A site built from β-strands and loops, with charged and hydroxyl-bearing side chains scattered among hydrophobic ones, makes a binder compete with water. Each polar group it covers loses solvent and needs a new partner at the right distance and angle. This is the problem posed by acyl-coenzyme A thioesterase THEM4 from Actinomycetota, here the target of a 77-residue helical minibinder.

The target sequence, which may be a single domain of the protein: MPTLSDVTTSPPDYYRQTTPSPYPLERSGVDQCFGCSTSNDKGLGLVFSRYDDGTVETTHLTQQHHCGFDTVIHGGIQAAILDEVMGVAAQSTLTKEASDLACATAEMKLSYLRPAFLSEEVTARAWVVKIDGRDIYVDGVLLSSEMVEVTTATSRWRQMRYQPT

The starting binder: SVDAEIAALGQQDPLRARHLQQVLAVLRAASGDSEDDRRNRRRLLRQIERVLDIVPEERREHAVRIRAALAREQARQ

Here is the predicted structure of the unmutated complex.
Amino acid sequence: MPTLSDVTTSPPDYYRQTTPSPYPLERSGVDQCFGCSTSNDKGLGLVFSRYDDGTVETTHLTQQHHCGFDTVIHGGIQAAILDEVMGVAAQSTLTKEASDLACATAEMKLSYLRPAFLSEEVTARAWVVKIDGRDIYVDGVLLSSEMVEVTTATSRWRQMRYQPT
Amino acid sequence: SVDAEIAALGQQDPLRARHLQQVLAVLRAASGDSEDDRRNRRRLLRQIERVLDIVPEERREHAVRIRAALAREQARQ
């Protein structure tokens, strides 16, 4: 009898026993990235941690000036958080020797399942699911302060050679 | 210590404690003396302050203790 492939389940996100390590990003003095740049004081200011299994995580306190409708955070802000955390996950697959390679968003699909509210801590996680040549496929999830799925994402990232000039 | 005070908050508010730990770990790893380095540390401290500002009233004493411990840690650096 062939053994059926088990459905792999992760413990709830609160049950992760390992503490993720801080994952600082490399920056230039002219980087004005909306998601994570220290030089853009109008951006999200995201900071990241990385688990041993390669999952990238950020927790963000939603701001009142990012409202969408009523007391709900704008869907575009959720998209920006997920784009950033998934991009960091994709970039994290590149070795130190590939320092002139960067990953750019090629496709991103979001499913908005539940509202996220203003002045709420939300957690985004991203993990690489496949690497196929120069394409890196990354899944992501945005979780509420109660660790319930708010928005899920799939994405495809294209490796590109960066030229400083 | 800042770690002990955040852990105490975490017994009742585990997500908030995790969030504070995440920012604190990045703050501690952020070394250097350039103006950009100092600006980045100030930004990380402001993120911690914003999280502490929303601690519910019934747990507010934890925020006070975390602020005091953090101030002491920052003064030693």

All structures and binding effects described here are computed, and none is measured. Each mutant is made from and compared with the parent sequence, meaning the best design at that point. The starting binder has no reliably predicted position on the target.

## Mutant 1: D36R

The prediction flags D36R, in binder helix 3, as probably binding more loosely than the parent sequence. The replacement turns a short acidic side chain into a long basic one. Neither version docks convincingly, so no contact can account for the decline, and D36 stays.

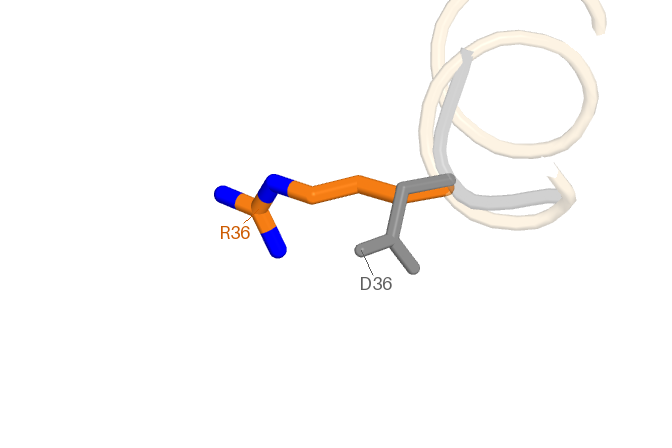
D36R with the old binder laid onto the new pose, the old side chain gray and the new one orange; target residues, blue in other close-ups, are too distant to draw. In every panel, a dashed line is a polar contact in that particular model; a bond that most other predictions lack is treated as absent in the text.

## Mutant 2: R18Q

Predicted affinity declines with R18Q, in binder helix 2. Glutamine can still form hydrogen bonds, but it lacks arginine's charge and some of its reach. Without a dependable pose, it is unclear whether either loss matters. The parent sequence is unchanged.

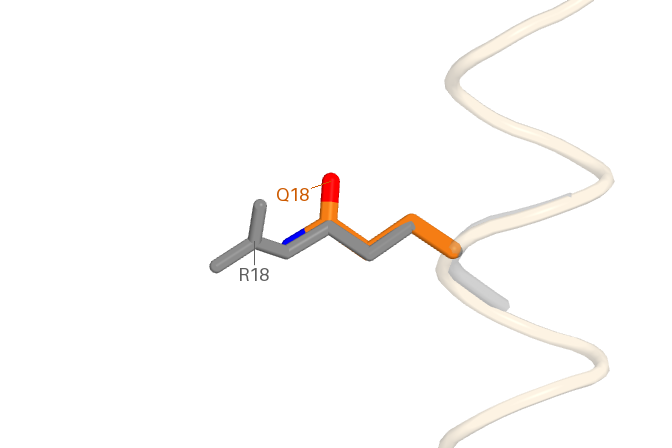
R18Q with the old binder laid onto the new pose and no target residue near enough to show.

## Mutant 3: R18L

The model says R18L weakens the interface. Leucine puts a branched hydrocarbon at the same helix 2 position, removing both charge and side-chain hydrogen bonding. The binder's placement remains too uncertain to explain the result, and arginine is retained.

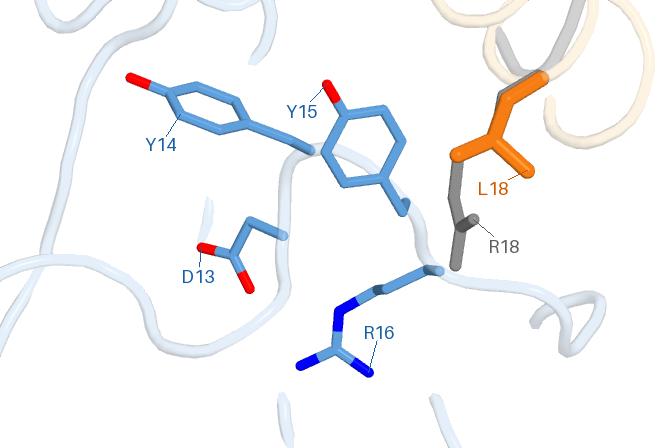
R18L with the old binder laid onto the new pose, beside target D13, Y14, Y15 and R16.

## Mutant 4: R39K

Versus the parent sequence, the R39K mutant is predicted to be about as good a binder. This helix 3 replacement preserves a positive charge on a flexible side chain, so it is chemically mild. Neither residue has trustworthy contacts, and the lysine is not carried forward.

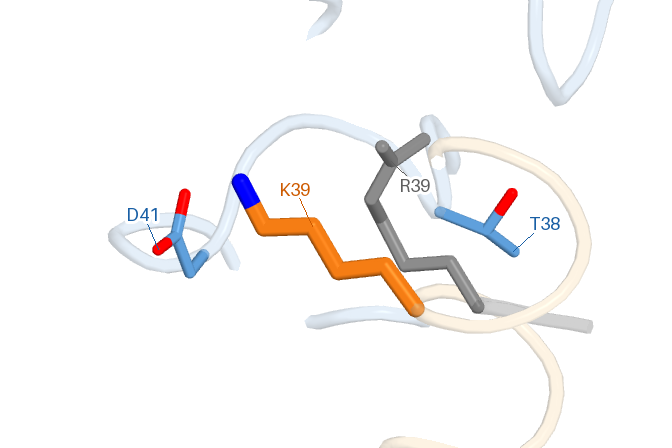
R39K with target T38 and D41.

## Mutant 5: R16S

Introduced into helix 2, R16S is predicted to impair binding. Serine removes a charge and generally supports a helix less well than arginine. Either could contribute, but both complexes are too poorly defined to tell. The starting binder remains the parent sequence.

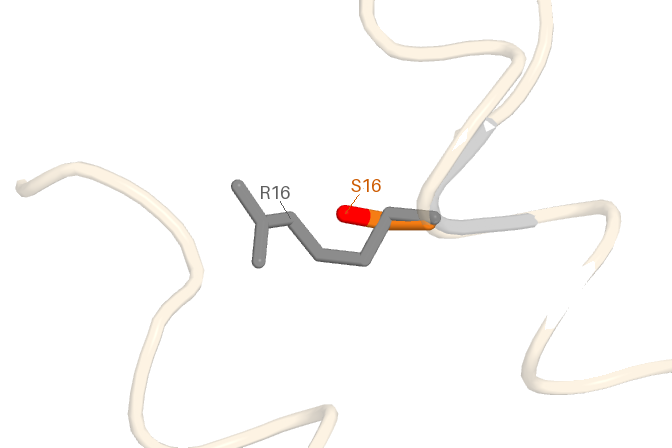
R16S with the old binder laid onto the new pose and no target residue within drawing distance.

## Mutant 6: R50D

In helix 3, R50D is predicted to give stronger binding than the parent sequence. With arginine the binder has no settled position, whereas with aspartate it takes up a credible one, in which D50 only grazes target L61 and Q63.

Such marginal contact does not explain the gain. The charge reversal may instead remove an arginine that obstructs this arrangement, or ease repulsion within an arginine-rich helix. R50D enters the parent sequence.

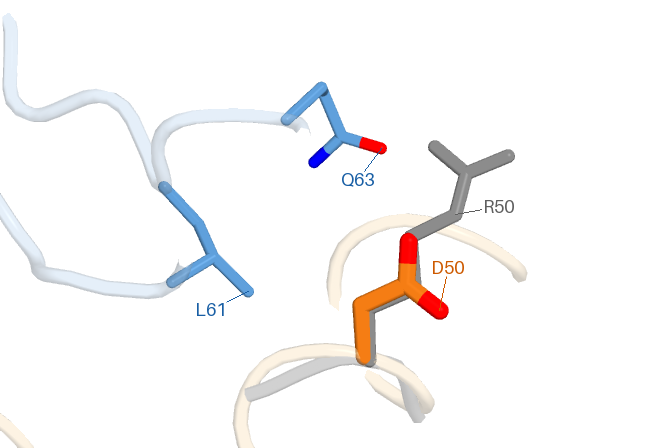
R50D with target L61 and Q63.

## Mutant 7: N40S

With N40S, also in helix 3, predicted binding is far tighter than for the parent sequence. The binder's asparagine rests against target T38 and hydrogen-bonds to it. Serine preserves these interactions and adds a hydrogen bond to the backbone of target S39.

Neighbouring binder residues engage as well: D36 meets target S39, R39 lies against target D41, and R43 bonds to the backbone of target L44. A plausible reading is that the shorter side chain lets the helix sit closer to this loop, so the benefit extends beyond the replaced residue. N40S is kept.

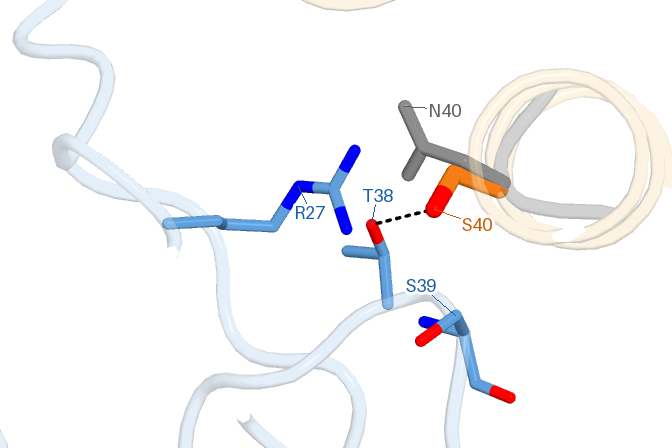
N40S with target R27, T38 and S39.

## Mutant 8: R16K, D36S and R43S

With R16K, D36S and R43S together, predicted affinity improves over the parent sequence. In helix 2, K16 retains the salt bridge to target E121 but gives up arginine's packing there, while binder L15 comes to rest against E121. In helix 3, S36 hydrogen-bonds to target S39, which aspartate simply leans on.

The old R43 contacts target T38 and bonds to the backbone of target N40, G43 and L44. S43 bonds to the T38 backbone instead, and binder R39 loses its contact with target D41. Small polar residues may fit this loop more comfortably, but the gain cannot be assigned to any one replacement. All three go forward.

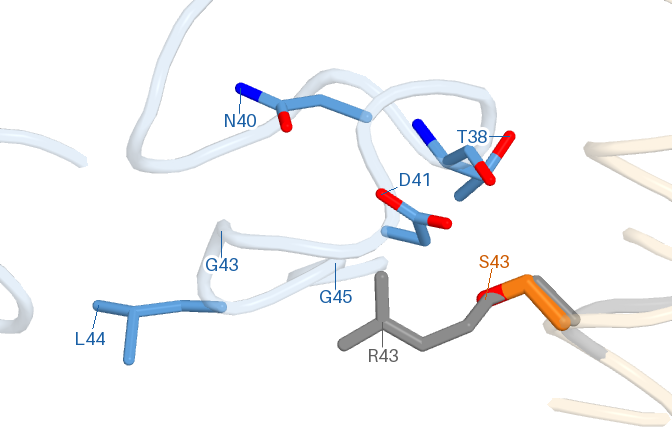
R43S with target T38, N40, D41, G43, L44 and G45.

## Mutant 9: S36R

According to the model, S36R weakens the interface. Serine's hydrogen bond to target S39 gives way to arginine packing against target D31 and S39, and the new positive charge lies near target R27. Binder L44 also gains contact with target T38.

The lost hydrogen bond and the charge repulsion probably outweigh the added packing. Arginine also fares worse than aspartate here in mutant 1, although that comparison has no reliable structure. S36 stays.

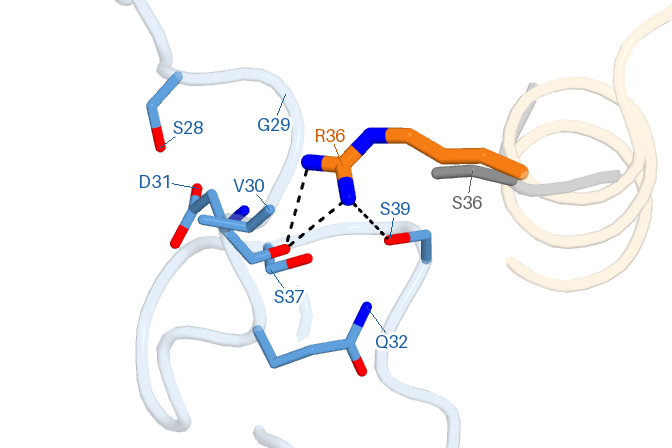
S36R with target S28, G29, V30, D31, Q32, S37 and S39.

## Mutant 10: R18Q

Against the current parent sequence, the R18Q mutant is expected to be the weaker binder. Binder R18 hydrogen-bonds to target Y51 while sitting near the like charge of target R125. Glutamine keeps the Y51 bond, adds another to target E57 and removes the repulsion.

These changes look favorable, so they do not explain the decline. Arginine's length or charge may matter in ways that individual contacts miss, which would agree with mutants 2 and 3. R18 is retained.

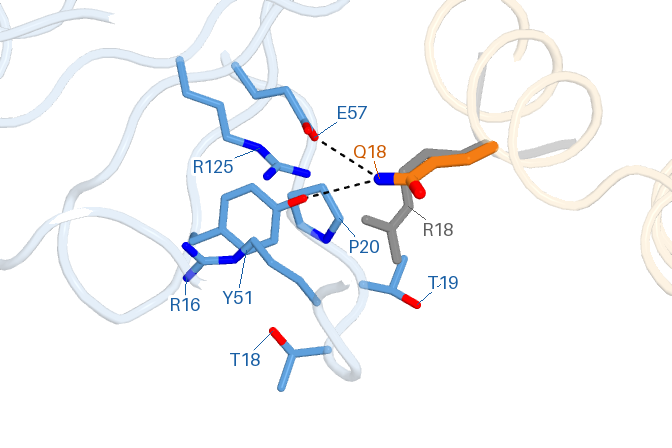
R18Q with target R16, T18, T19, P20, Y51, E57 and R125.

## Mutant 11: S43N

Placed in helix 3, S43N is expected to improve binding. Asparagine preserves serine's hydrogen bond to the target T38 backbone and also bonds to target D41. Binder R39 regains its contact with D41.

The amide appears long enough to bridge these parts of the loop, where serine reaches only T38. Asparagine is not compared directly with the original arginine, so the clean comparison is with serine alone. N43 joins the parent sequence.

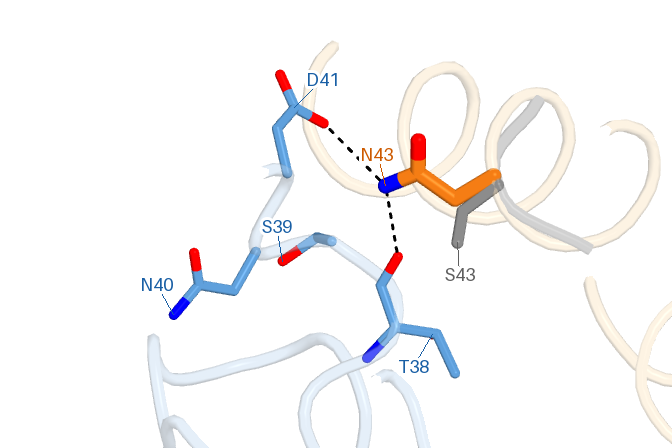
S43N with target T38, S39, N40 and D41.

## Mutant 12: R39L

R39L leaves predicted binding neither stronger nor weaker. In helix 3, arginine lies against target S39 and D41, whereas leucine touches only S39. Binder S36 loses its hydrogen bond to S39, and binder N43 exchanges its bond to D41 for packing.

The contacts do not show why these losses cost so little. Together with the neutral R39K result, the outcome suggests that position 39 does not specifically need arginine. With no advantage to leucine, the parent sequence stands.

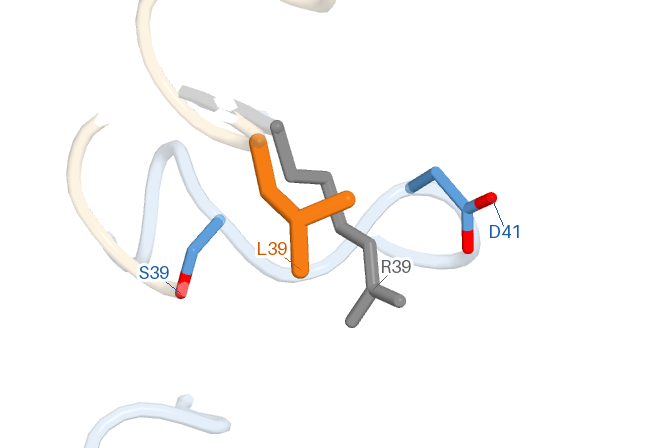
R39L with target S39 and D41.

## Mutant 13: V51G

V51G, in helix 3, is predicted to bind far more loosely than the parent sequence. Valine and glycine alike only skim target L61 and E121, and the contact changes appear in helix 2. Binder L15 loses its packing with target E121 and S145, and binder H19 with target H60, although binder Q22 gains a hydrogen bond to target E57.

Valine may therefore help hold the binder's helices in the arrangement that presents helix 2 to the target. Glycine would remove that support and make the backbone more flexible. V51 stays.

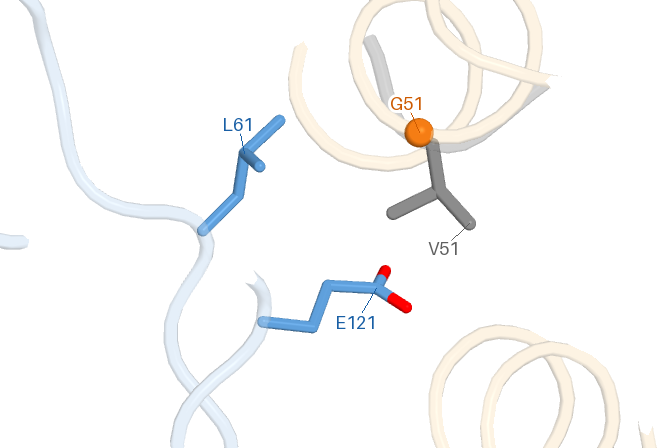
V51G with target L61 and E121.

## Mutant 14: S36K, N43K and V51Y

Combining S36K, N43K and V51Y in helix 3 brings a large decline in predicted affinity. In the parent sequence, S36 hydrogen-bonds to target S39 and the G29 backbone, N43 bridges the T38 backbone and D41, and V51 lies at the fringe of target L61 and E121. The mutant can no longer be placed reliably, so its contacts are unknown.

The lysines may be unable to reproduce the close bonds to the loops, and tyrosine may be too bulky for valine's space. Their effects cannot be separated, and none is kept.

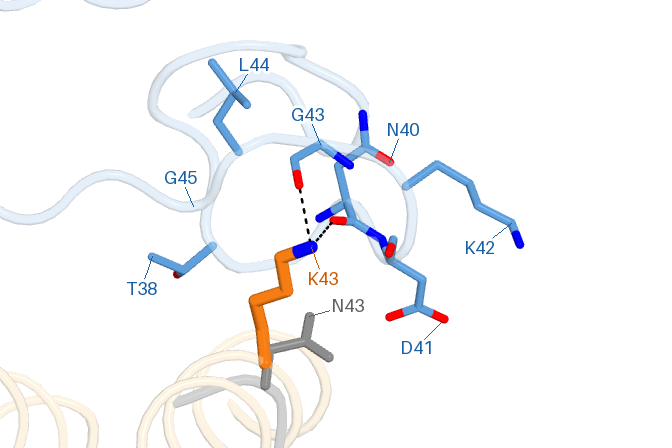
N43K with target T38, N40, D41, K42, G43, L44 and G45.

## Mutant 15: R18L

The model indicates that R18L greatly weakens the interface of this parent sequence. Here binder R18 lies against target P20 and hydrogen-bonds to target Y51 and the T18 backbone, despite the nearby target R125. Leucine retains only the P20 contact, and binder Q22 loses its packing with target F48.

Losing the polar interactions plausibly costs more than relieving the repulsion returns. Since glutamine also falls short, hydrogen bonding alone seems insufficient, and arginine's combination of reach, charge and donor groups may be what counts. R18 stays.

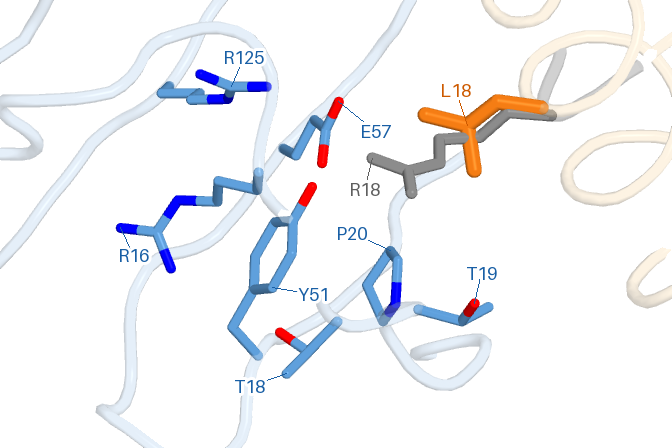
R18L with target R16, T18, T19, P20, Y51, E57 and R125.

## The resulting design

Mutant 11 ranks highest in the series and is predicted to bind far better than the starting binder. It differs from the start by R16K, D36S, N40S, R43N and R50D, and its interface is modelled with confidence.

Its sequence: SVDAEIAALGQQDPLKARHLQQVLAVLRAASGDSESDRRSRRNLLRQIEDVLDIVPEERREHAVRIRAALAREQARQ

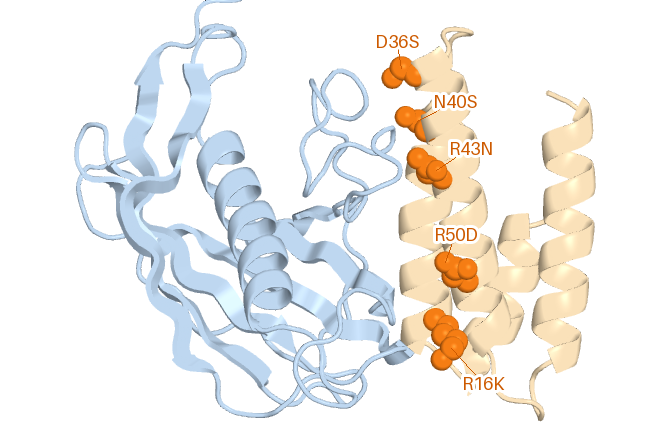
The whole final complex, with the target pale blue, the binder pale orange and the side chains that differ from the start as orange spheres.

## What this target wants

Along helix 3, the predictions favor compact, neutral hydrogen-bonding side chains facing the target loop from T38 to D41. Serine at binder position 40 has the strongest support, followed by asparagine at 43. Serine at 36 outranks arginine, though its advantage over aspartate is never isolated. Position 50 prefers aspartate to arginine despite making little contact, and position 39 tolerates lysine or leucine in the backgrounds tested.

Along helix 2, they favor arginine at 18, reaching target T18, P20 and Y51, and are consistent with a basic residue at 16 opposite target E121. Binder H19 and Q22 supply hydrogen bonds and packing along the target strands, while helix 3 adds a salt bridge from R42 to target D41 and a bond from Q47 to the target G45 backbone. Nonpolar contacts pair binder L15 with target M147, A25 with P22, V26 with V47, L44 with T38 and I54 with L61. Apart from 16 and 18, these positions are never varied, so their roles rest on the modelled structure alone.

The predictions argue against arginine at 36, glutamine or leucine at 18, glycine at 51, and the combination of lysines at 36 and 43 with tyrosine at 51. They favor keeping both V51 and R18, even though the valine scarcely meets the target and the arginine sits beside a like charge.